The target is a SAM-dependent methyltransferase from Phycisphaerales.

Target sequence: MPTAELSRVPSGVMPNPTIPPPPGRGGDLDAWLDRFEAIYRDAAGDVGRIPWAHAQPCPWLITWLNAEAPNLVRAGARAAVVGCGLGQDACALLERGYEVTAFDACASAIDWAKALHPDAADAFFQADLLNLPGRLIGRFDLVVEVHTIQSVPPACWGRLADGMVSLLSHRGVLVAIARGREEGAAGAGSEGPPWPLTKRELTGLMTDRGLAPVRPLDAFTDESANPALRLRGAFKRV

Starting minibinder sequence: QDVIIRFNGIEPELIKEFRRFIEERVEELLKDDDDEDLKVSIYYSKEDRSVILRMTEKVFEKFKKNGLIEKLMKYLEERS

In silico complex, binder last:
């Protein structure tokens, strides 16, 4: 027989006290968020000091938005950009007519995004995927995840994925873009962030939560100065 | 303080459906209220075969007022 247990915990302490904290020095999710916040704060407005930041939106998101999104997501849909950083991807969605809600756990990133994109400032706010405003649950026909899951250790991935999936409407589509690794490749898991995902890992995070890929995931090598395997997948509720 | 409700003993094939049912009830309850103290998170613990619902005290009061705990348990009992 199913049972329910009720307990109380201090607000703002460990996002889920019934799930063990991630192991090791990089296992405490709050500590990882503090590190990211410090990086944004210490950059003092210099984008070049943010290792993951670029002046332009993610090019693989752009190609997907142009070629595939119109067949999957209605025009003018509500879209969430999770872990939005400095807001370039969110602005790309705004330019395409989406009704955009963009958030990041790092308050300094949000302050900076608003300064960079003053005409879009109302789209940005600080929020935590692990402690979402209830008004966001189930509201989005499109959820955009670019490099956010892999910014924390693998032990934390499920909790972020839970938050992302909770945002999806009945007809919602989640697009995820990540640095990847080949199936069976060892030795990548301790050298993050980013922690690269295999196709199986990215797919499993979504299928365990009631989504299915729209089609087989893309895997390709980007042509940047530091080439890496990239994954792109779109997932729908089933 | 936040409230945690852990639903245990859920058949694995029901986890995804139950999670979706919770999400729909939360959406109906909270969609038009932008009070910053109304926060909620839904987790899956594969190891424990459980779904964990974490919420602020204000959300919990709304859950109680609307009989949602009972609705969630009834959903599971009818399908167990």
């Amino acid at each position: 027989m199913p049972t329910a247990e009720l307990s109380r915990v201090p607000s703002g302490v460990m996002p889920n006290p019934t799930i063990p904290p991630p192991p090791g020095r990089g296992g405490d999710l709050d500590a990882w968020l503090d590190r990211f916040e410090a990086i944004y704060r210490d950059a003092a407005g210099d984008v070049g000091r943010i290792p993951w930041a670029h002046a332009q939106p993610c090019p693989w998101l752009i190609t997907w938005l142009n070629a595939e999104a119109p067949n999957l997501v209605r025009a003018g849909a509500r879209a969430a950009v999770v872990g939005c950083g400095l807001g370039q991807d969110a602005c790309a969605l705004l330019e395409r007519g989406y009704e955009v809600t963009a958030f990041d756990a790092c308050a300094s990133a949000i302050d900076w995004a608003k300064a960079l994109h003053p005409d879009a400032a109302d789209a940005f706010f600080q929020a935590d995927l692990l402690n979402l405003p209830g008004r966001l649950i189930g509201r989005f026909d499109l959820v955009v995840e670019v490099h956010t899951i892999q910014s924390v250790p693998p032990a934390c991935w499920g909790r972020l994925a839970d938050g992302m999936v909770s945002l999806l409407s009945h007809r919602g589509v989640l697009v995820a873009i990540a640095r990847g690794r080949e199936e069976g490749a060892a030795g990548a898991g301790s050298e993050g962030p980013p922690w690269p995902l295999t196709k199986r890992e990215l797919t499993g995070l979504m299928t365990d939560r009631g989504l299915a890929p729209v089609r087989p995931l893309d895997a390709f090598t980007d042509e940047s100065a530091n080439p890496a395997l990239r994954l792109r997948g779109a997932f729908k509720r089933v | 303080q936040d409230v945690i409700i852990r639903f245990n003993g859920i058949e694995p094939e029901l986890i995804k459906e139950f999670r979706r049912f919770i999400e729909e009830r939360v959406e109906e309850l909270l969609k038009d209220d932008d009070d910053e103290d109304l926060k909620v998170s839904i987790y899956y613990s594969k190891e424990d075969r459980s779904v964990i619902l974490r919420m602020t005290e204000k959300v919990f009061e709304k859950f109680k007022k609307n009989g949602l705990i009972e609705k969630l348990m009834k959903y599971l009992e009818e399908r167990s």

Every structure and binding outcome here is predicted by computer, not measured.

Problem: Is any binding benefit predicted from editing the binder with Asp33Phe and Tyr44His?

Solution: None; the pair is a large predicted liability, and the starting design remains the reference, the design to beat. In it, the binder's loop residue Asp33 only grazes the target's Arg135, while Tyr44, on the second strand, hydrogen-bonds through its backbone to the target's Asp162. The candidate cannot be placed reliably on the target, so there are no new contacts to show which edit does the damage.

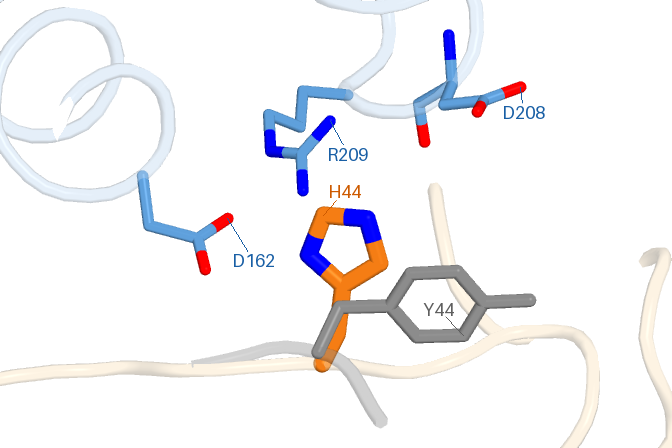
Tyr44His laid onto the earlier design's pose, with the old side chain gray, the new one orange, and the target's Asp162, Asp208 and Arg209 blue. Throughout, dashed lines are the polar contacts of just the one model drawn; the text follows the consensus of the predictions, so the two can differ.

Problem: What is the net effect on binding when the reference receives Ser41Gln?

Solution: A net predicted loss, so the reference stands. Ser41, on the binder's second strand, hydrogen-bonds to the backbone of the target's Leu130 and Asn131. Glutamine loses those bonds and simply rests against Leu130. It is polar too, but its longer side chain probably overshoots backbone groups that the short serine reaches neatly.

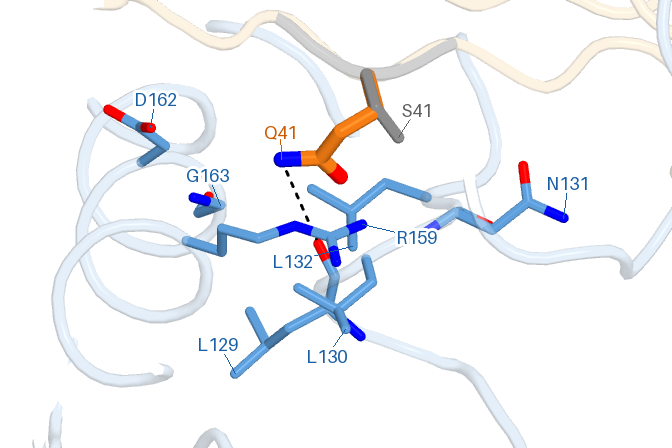
Ser41Gln beside the target's Leu130, Asn131 and Leu132.

Problem: With Glu23Ile and Val40Ile, would the binder hold the target more firmly?

Solution: Yes, far more firmly by prediction, and this candidate becomes the reference. On the binder's first helix, position 23 gives up a salt bridge to the target's Arg237 but still touches its Ser166. On the second strand, position 40 keeps its backbone hydrogen bond to the target's Leu132 and its contact with Ile137. Elsewhere, the binder's Glu27 gains a salt bridge to the target's Arg139, and the binder's Tyr44 a hydrogen bond to the backbone of target Asp208. Extra nonpolar bulk may suit the surface around Ile137, although the two edits' contributions cannot be separated here.

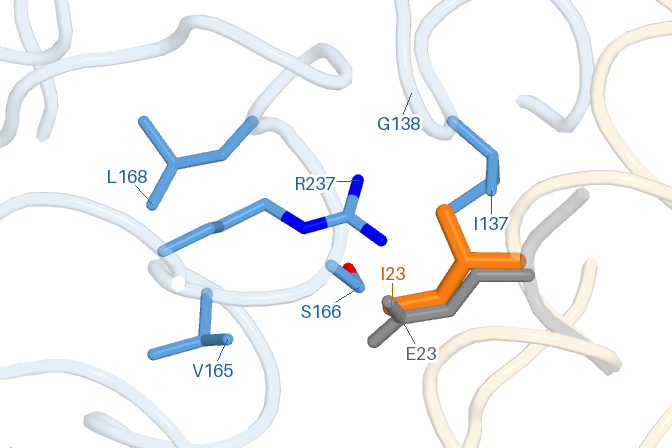
Glu23Ile among the target's Ile137, Val165, Ser166 and Arg237.

Problem: Does the candidate with Lys39Leu and Arg54Tyr retain less affinity than the reference?

Solution: Yes, its predicted affinity is lower, and neither edit is kept. On the binder's second strand, Leu39 preserves lysine's contacts with the target's Asn131 and Leu132 and adds Pro133. On the third strand, Arg54 only skims the target's N-terminal region, whereas tyrosine lies against the target's Val9 and Met14 and bonds to the backbone of Val13. Meanwhile, the binder's Arg19 loses its close packing with target Asp162, and the binder's Tyr44 trades its bond to target Asp208 for one to Asp162. These mixed changes do not clearly explain the loss.

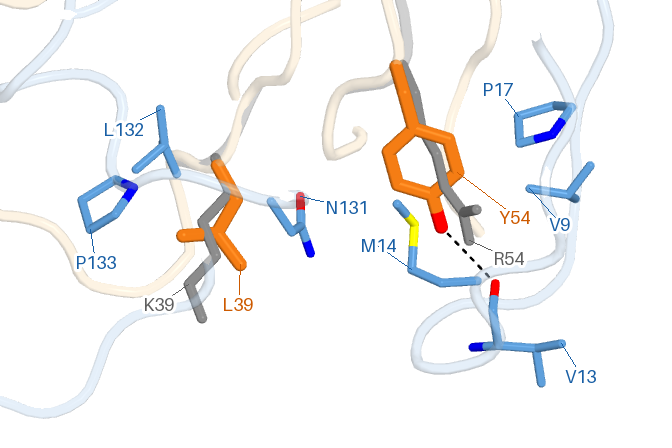
Arg54Tyr and Lys39Leu with the target's Val9, Val13, Met14, Asn131, Leu132 and Pro133.

Problem: Is Lys46Tyr deleterious to binding?

Solution: Yes, it is predicted to be severely deleterious, and the reference stays. The binder's Lys46 sits in a loop, in glancing contact with the target's Asp208. With tyrosine there, no dependable bound arrangement emerges. Replacing a flexible, positive side chain with a bulky ring near an acidic residue may be unfavorable, but so slight a contact hardly explains so large a loss.

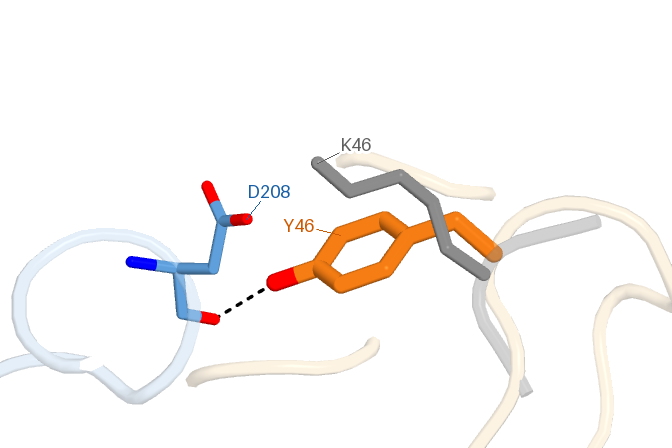
Lys46Tyr with the target's Asp208.

Problem: Does Ser80Asn bring any binding benefit?

Solution: No benefit and no harm are predicted, so serine stays. This is the binder's last residue, and either side chain leans on the target's Pro2. Exchanging one small polar group for another at a chain end apparently matters little.

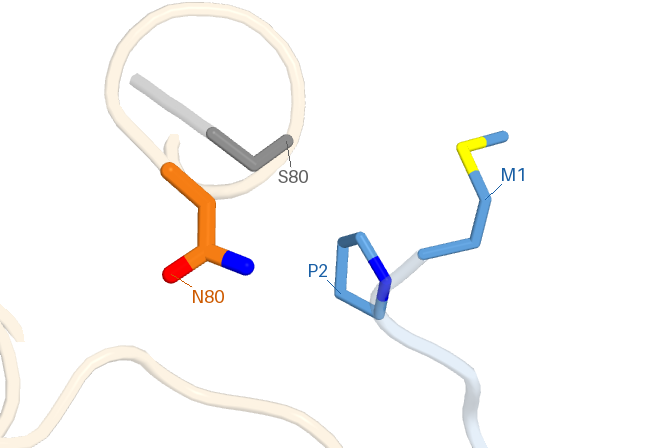
Ser80Asn near the target's Met1 and Pro2.

Problem: What is the net effect of making Arg19Lys and Tyr43Trp together?

Solution: A net loss in computed binding, and both are dropped. Arg19, on the binder's first helix, touches the target's Asp162 and Arg209, forming a salt bridge with Asp162 and a hydrogen bond to its backbone. Lysine keeps the salt bridge and stays near the like charge of Arg209, but loses the packing and the hydrogen bond. On the second strand, Trp43 contacts the target's Asp162 instead of its Pro23 and Arg159, and the binder's nearby Ser41 loses its bond to target Asn131. Lysine's poorer hydrogen-bonding reach or tryptophan's bulk could be responsible.

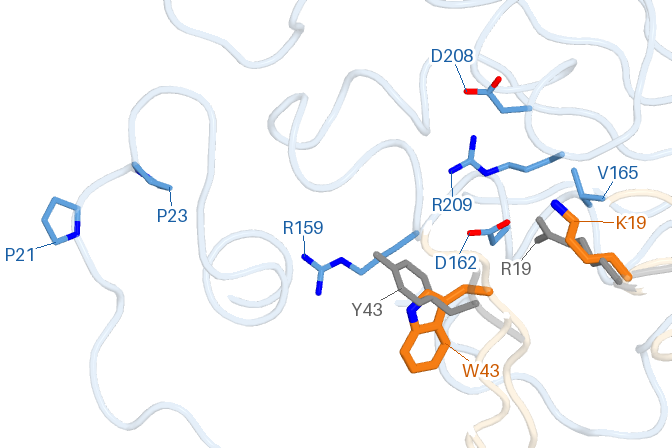
Tyr43Trp and Arg19Lys with the target's Pro23, Arg159, Asp162 and Arg209.

Problem: Would Ile4Val and Arg6Lys give the binder a firmer hold?

Solution: No, the modelled hold is about as firm as before, and the reference is unchanged. Both positions lie on the binder's first strand, pairing backbone to backbone with the target's Ser7 and Glu5 respectively, and those bonds survive. Val4 still touches the target's Val9 but loses Pro22, while Lys6 picks up the target's Pro20. Strand pairing relies on the main chain, which may be why these conservative edits are tolerated.

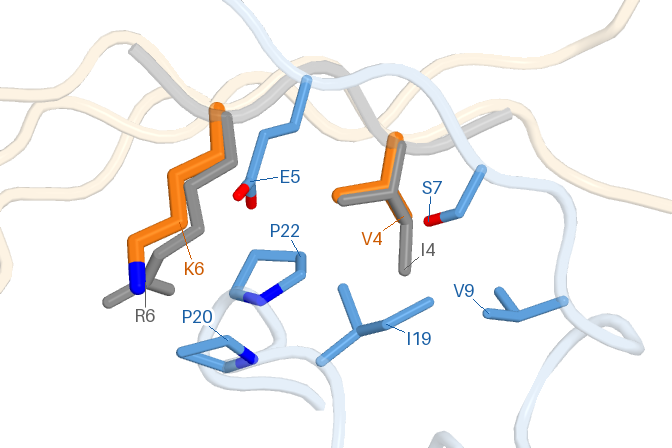
Ile4Val and Arg6Lys alongside the target's Glu5, Ser7, Val9, Pro20 and Pro22.

Problem: Does the Lys39Ile candidate have less affinity than the reference?

Solution: No, it is expected to retain about the same, and lysine stays. Either side chain at this second-strand position lies against the target's Asn131 and Leu132, suggesting that the contact does not need a positive charge.

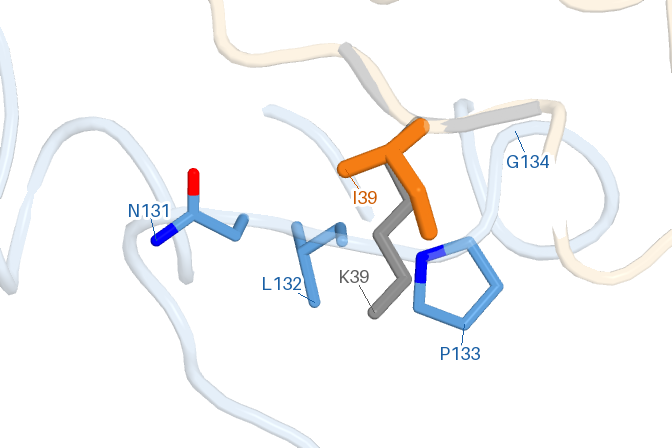
Lys39Ile beside the target's Asn131, Leu132, Pro133 and Gly134.

Problem: Does Arg20Phe harm binding?

Solution: No; it is predicted to be advantageous, and it enters the reference. Arg20, on the binder's first helix, hydrogen-bonds to the backbone of the target's Val238 but presses against the similarly charged Arg237. Phenylalanine gives up that bond and settles against the target's Val165, Gly210 and Arg237. The gain probably comes from removing charge repulsion while covering a partly nonpolar patch with an aromatic ring.

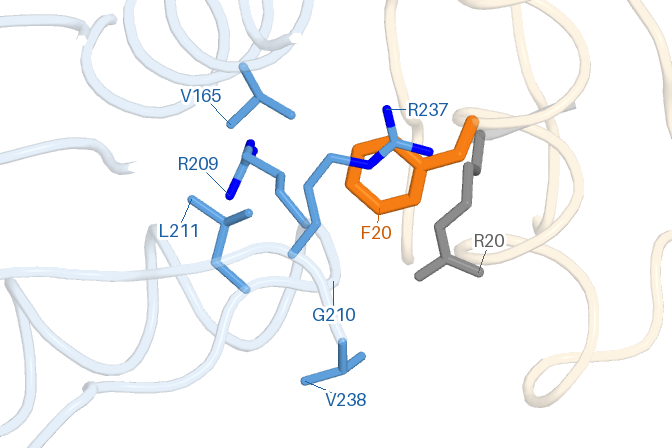
Arg20Phe among the target's Val165, Gly210, Arg237 and Val238.

Problem: Is there any binding benefit from Asp2Lys with Ser80Thr?

Solution: Neither benefit nor harm is predicted, and the edits are not carried forward. On the binder's first strand, Lys2 keeps the backbone pairing with the target's Val9 and exchanges aspartate's hydrogen bond to target Ser11 for one to Asn131. At the binder's end, Thr80 touches the target's Pro2 just as serine does. The exchange appears roughly even.

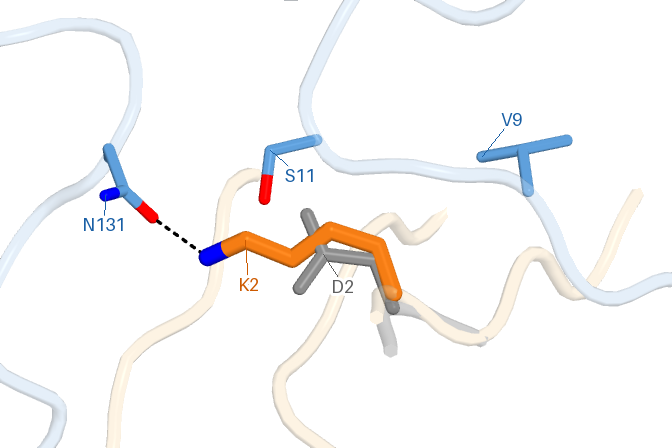
Asp2Lys with the target's Val9, Ser11 and Asn131.

Problem: On balance, what does Asn8Lys do to binding?

Solution: It has essentially no net predicted effect, so asparagine stays. This first-strand position keeps its backbone bond to the target's Thr3, and lysine adds a salt bridge to the target's Glu5. Elsewhere, the binder's Ser41 loses its bond to target Asn131. The changes may offset each other, or the salt bridge may be worth little, as is common when water competes for the charges.

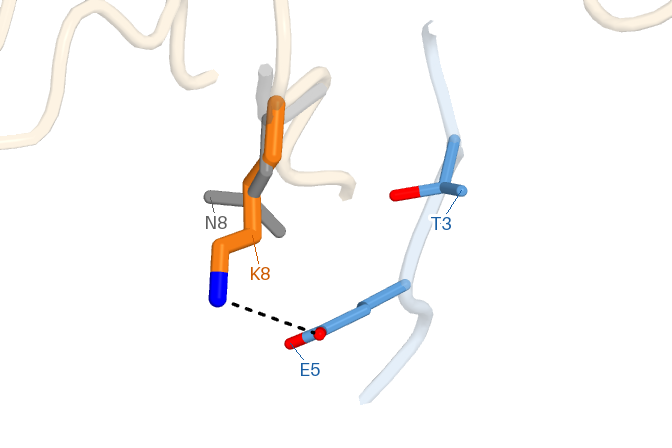
Asn8Lys near the target's Thr3 and Glu5.

Problem: With Lys39Arg, would the binder grip the target more firmly?

Solution: No, the predicted grip is about the same, and the reference stands. Arginine keeps the contacts with the target's Asn131 and Leu132, reaches Pro133 and bonds to the backbone of Asn131. Since lysine, isoleucine and arginine fare alike, this second-strand position seems permissive, and extra contacts here need not improve anything.

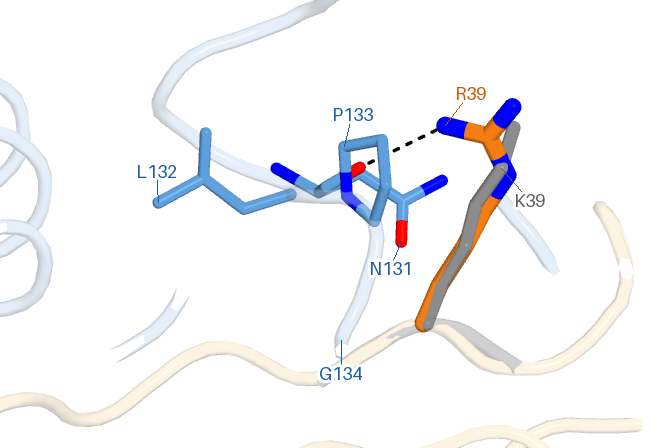
Lys39Arg beside the target's Asn131, Leu132 and Pro133.

Problem: Does the candidate carrying Asp2Glu and Ile23Glu retain less affinity than the reference?

Solution: Yes, far less by prediction, and it is set aside. On the binder's first strand, Glu2 keeps the backbone pairing with target Val9 but loses the hydrogen bond to Ser11. On the first helix, Glu23 touches the target's Ile137 and Ser166 and restores the salt bridge to Arg237, yet the binder's Phe20 shifts away from the target's Val165 and Gly210 toward His170.

Neither edit is tested alone. However, the Asp2Lys candidate loses the same Ser11 bond without penalty, and the candidate that introduces Ile23 makes a large gain. The likelier culprit is therefore the charge at position 23, which may disrupt a nonpolar patch.

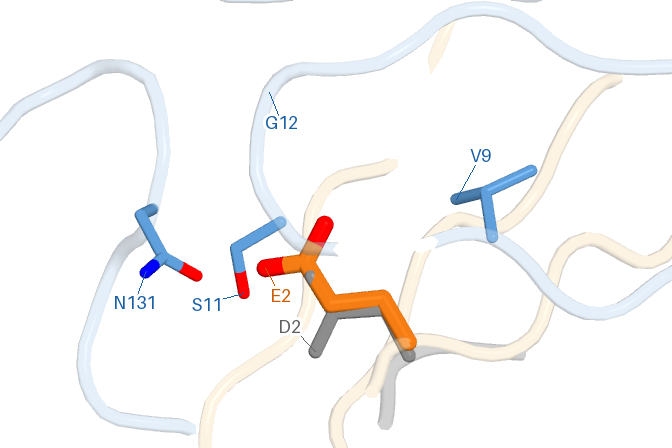
Asp2Glu with the target's Val9, Ser11, Gly12 and Asn131.

Problem: Are Lys16Tyr and Ile52Leu together deleterious to binding?

Solution: Yes, they are predicted to be deleterious, and neither is kept. On the binder's first helix, Tyr16 preserves lysine's bond to the backbone of the target's Thr207 and its contacts with Asp208 and Gly210, adding Arg209. On the third strand, position 52 moves from the target's Pro23 to Pro22. The binder's second strand, however, loses contacts from Ser41, Tyr43 and Tyr44 to the target's Asn131, Arg159 and Asp162 respectively. That disturbance may outweigh new hydrogen bonds to the target's His170 and Asp208, though it cannot be assigned to either edit.

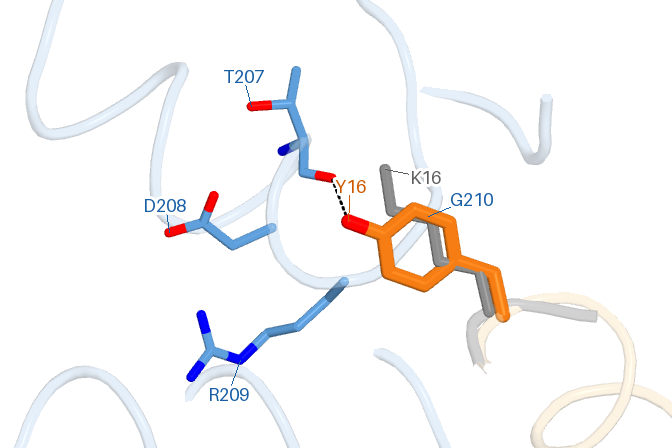
Lys16Tyr beside the target's Thr207, Asp208, Arg209 and Gly210.

Problem: Does any binding benefit come from Lys16Asn with Tyr44Ala?

Solution: Yes, a predicted benefit, and this candidate becomes the reference. On the binder's first helix, Asn16 bonds to the backbone of the target's Asp208 instead of Thr207, and nestles against Arg209 and Gly210. On the second strand, Ala44 loses the backbone bond to target Asp162 and scarcely reaches it. A salt bridge from the binder's Lys46 to target Asp208 also disappears. Smaller side chains may let this edge of the interface settle more comfortably, but the contacts do not establish that, and neither edit can claim the gain alone.

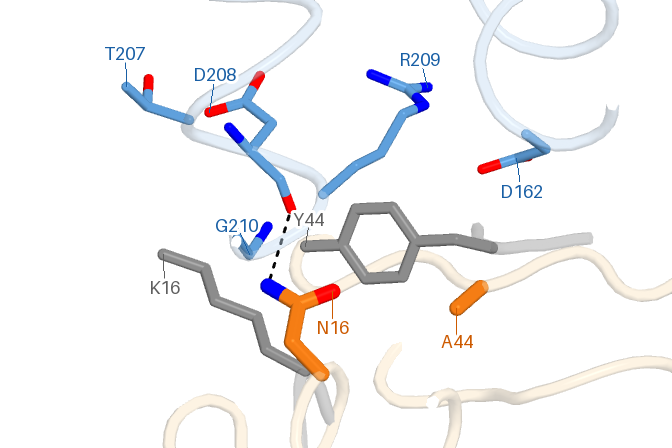
Lys16Asn and Tyr44Ala with the target's Asp162, Thr207, Asp208, Arg209 and Gly210.

The best design overall carries Lys16Asn, Arg20Phe, Glu23Ile, Val40Ile and Tyr44Ala. It is predicted to bind far better than the start, with a confidently modelled interface.

Final sequence: QDVIIRFNGIEPELINEFRFFIIERVEELLKDDDDEDLKISIYASKEDRSVILRMTEKVFEKFKKNGLIEKLMKYLEERS

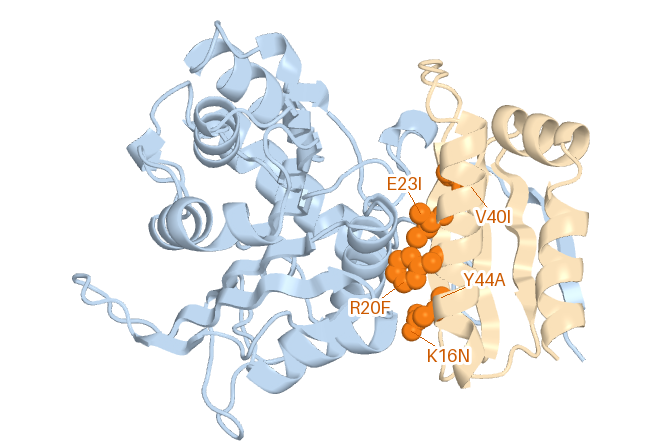
The whole final complex, with the target pale blue, the binder pale orange and the side chains that differ from the start as orange spheres.

What, then, does this target want? The predictions favor a binder anchored by backbone pairing in two places: its first strand runs along the target's Thr3 to Val9, and its Leu38 and Ile40 meet the target's Gly134 and Leu132. They also favor nonpolar side chains facing the target's Ile137, Val165 and Ser166. The binder's Phe20 has direct support there, while Ile23 and Ile40 are supported as a pair. Around that patch, the binder's Arg19, Glu24 and Glu27 form salt bridges with the target's Asp162, Arg237 and Arg139. A short hydrogen-bonding serine suits binder position 41, and the smaller Asn16 and Ala44 are favored together. Binder positions 2, 4, 6, 8, 39 and 80 accept some variation without gain.

The predictions argue against arginine at binder position 20, glutamine at 41, tyrosine at 46 and, probably, glutamate at 23. They also disfavor Asp33Phe with Tyr44His, Lys39Leu with Arg54Tyr, Arg19Lys with Tyr43Trp, and Lys16Tyr with Ile52Leu, though only as pairs. Added bulk is no general remedy: an aromatic ring is favored where it appears to relieve a charge conflict and cover nonpolar surface.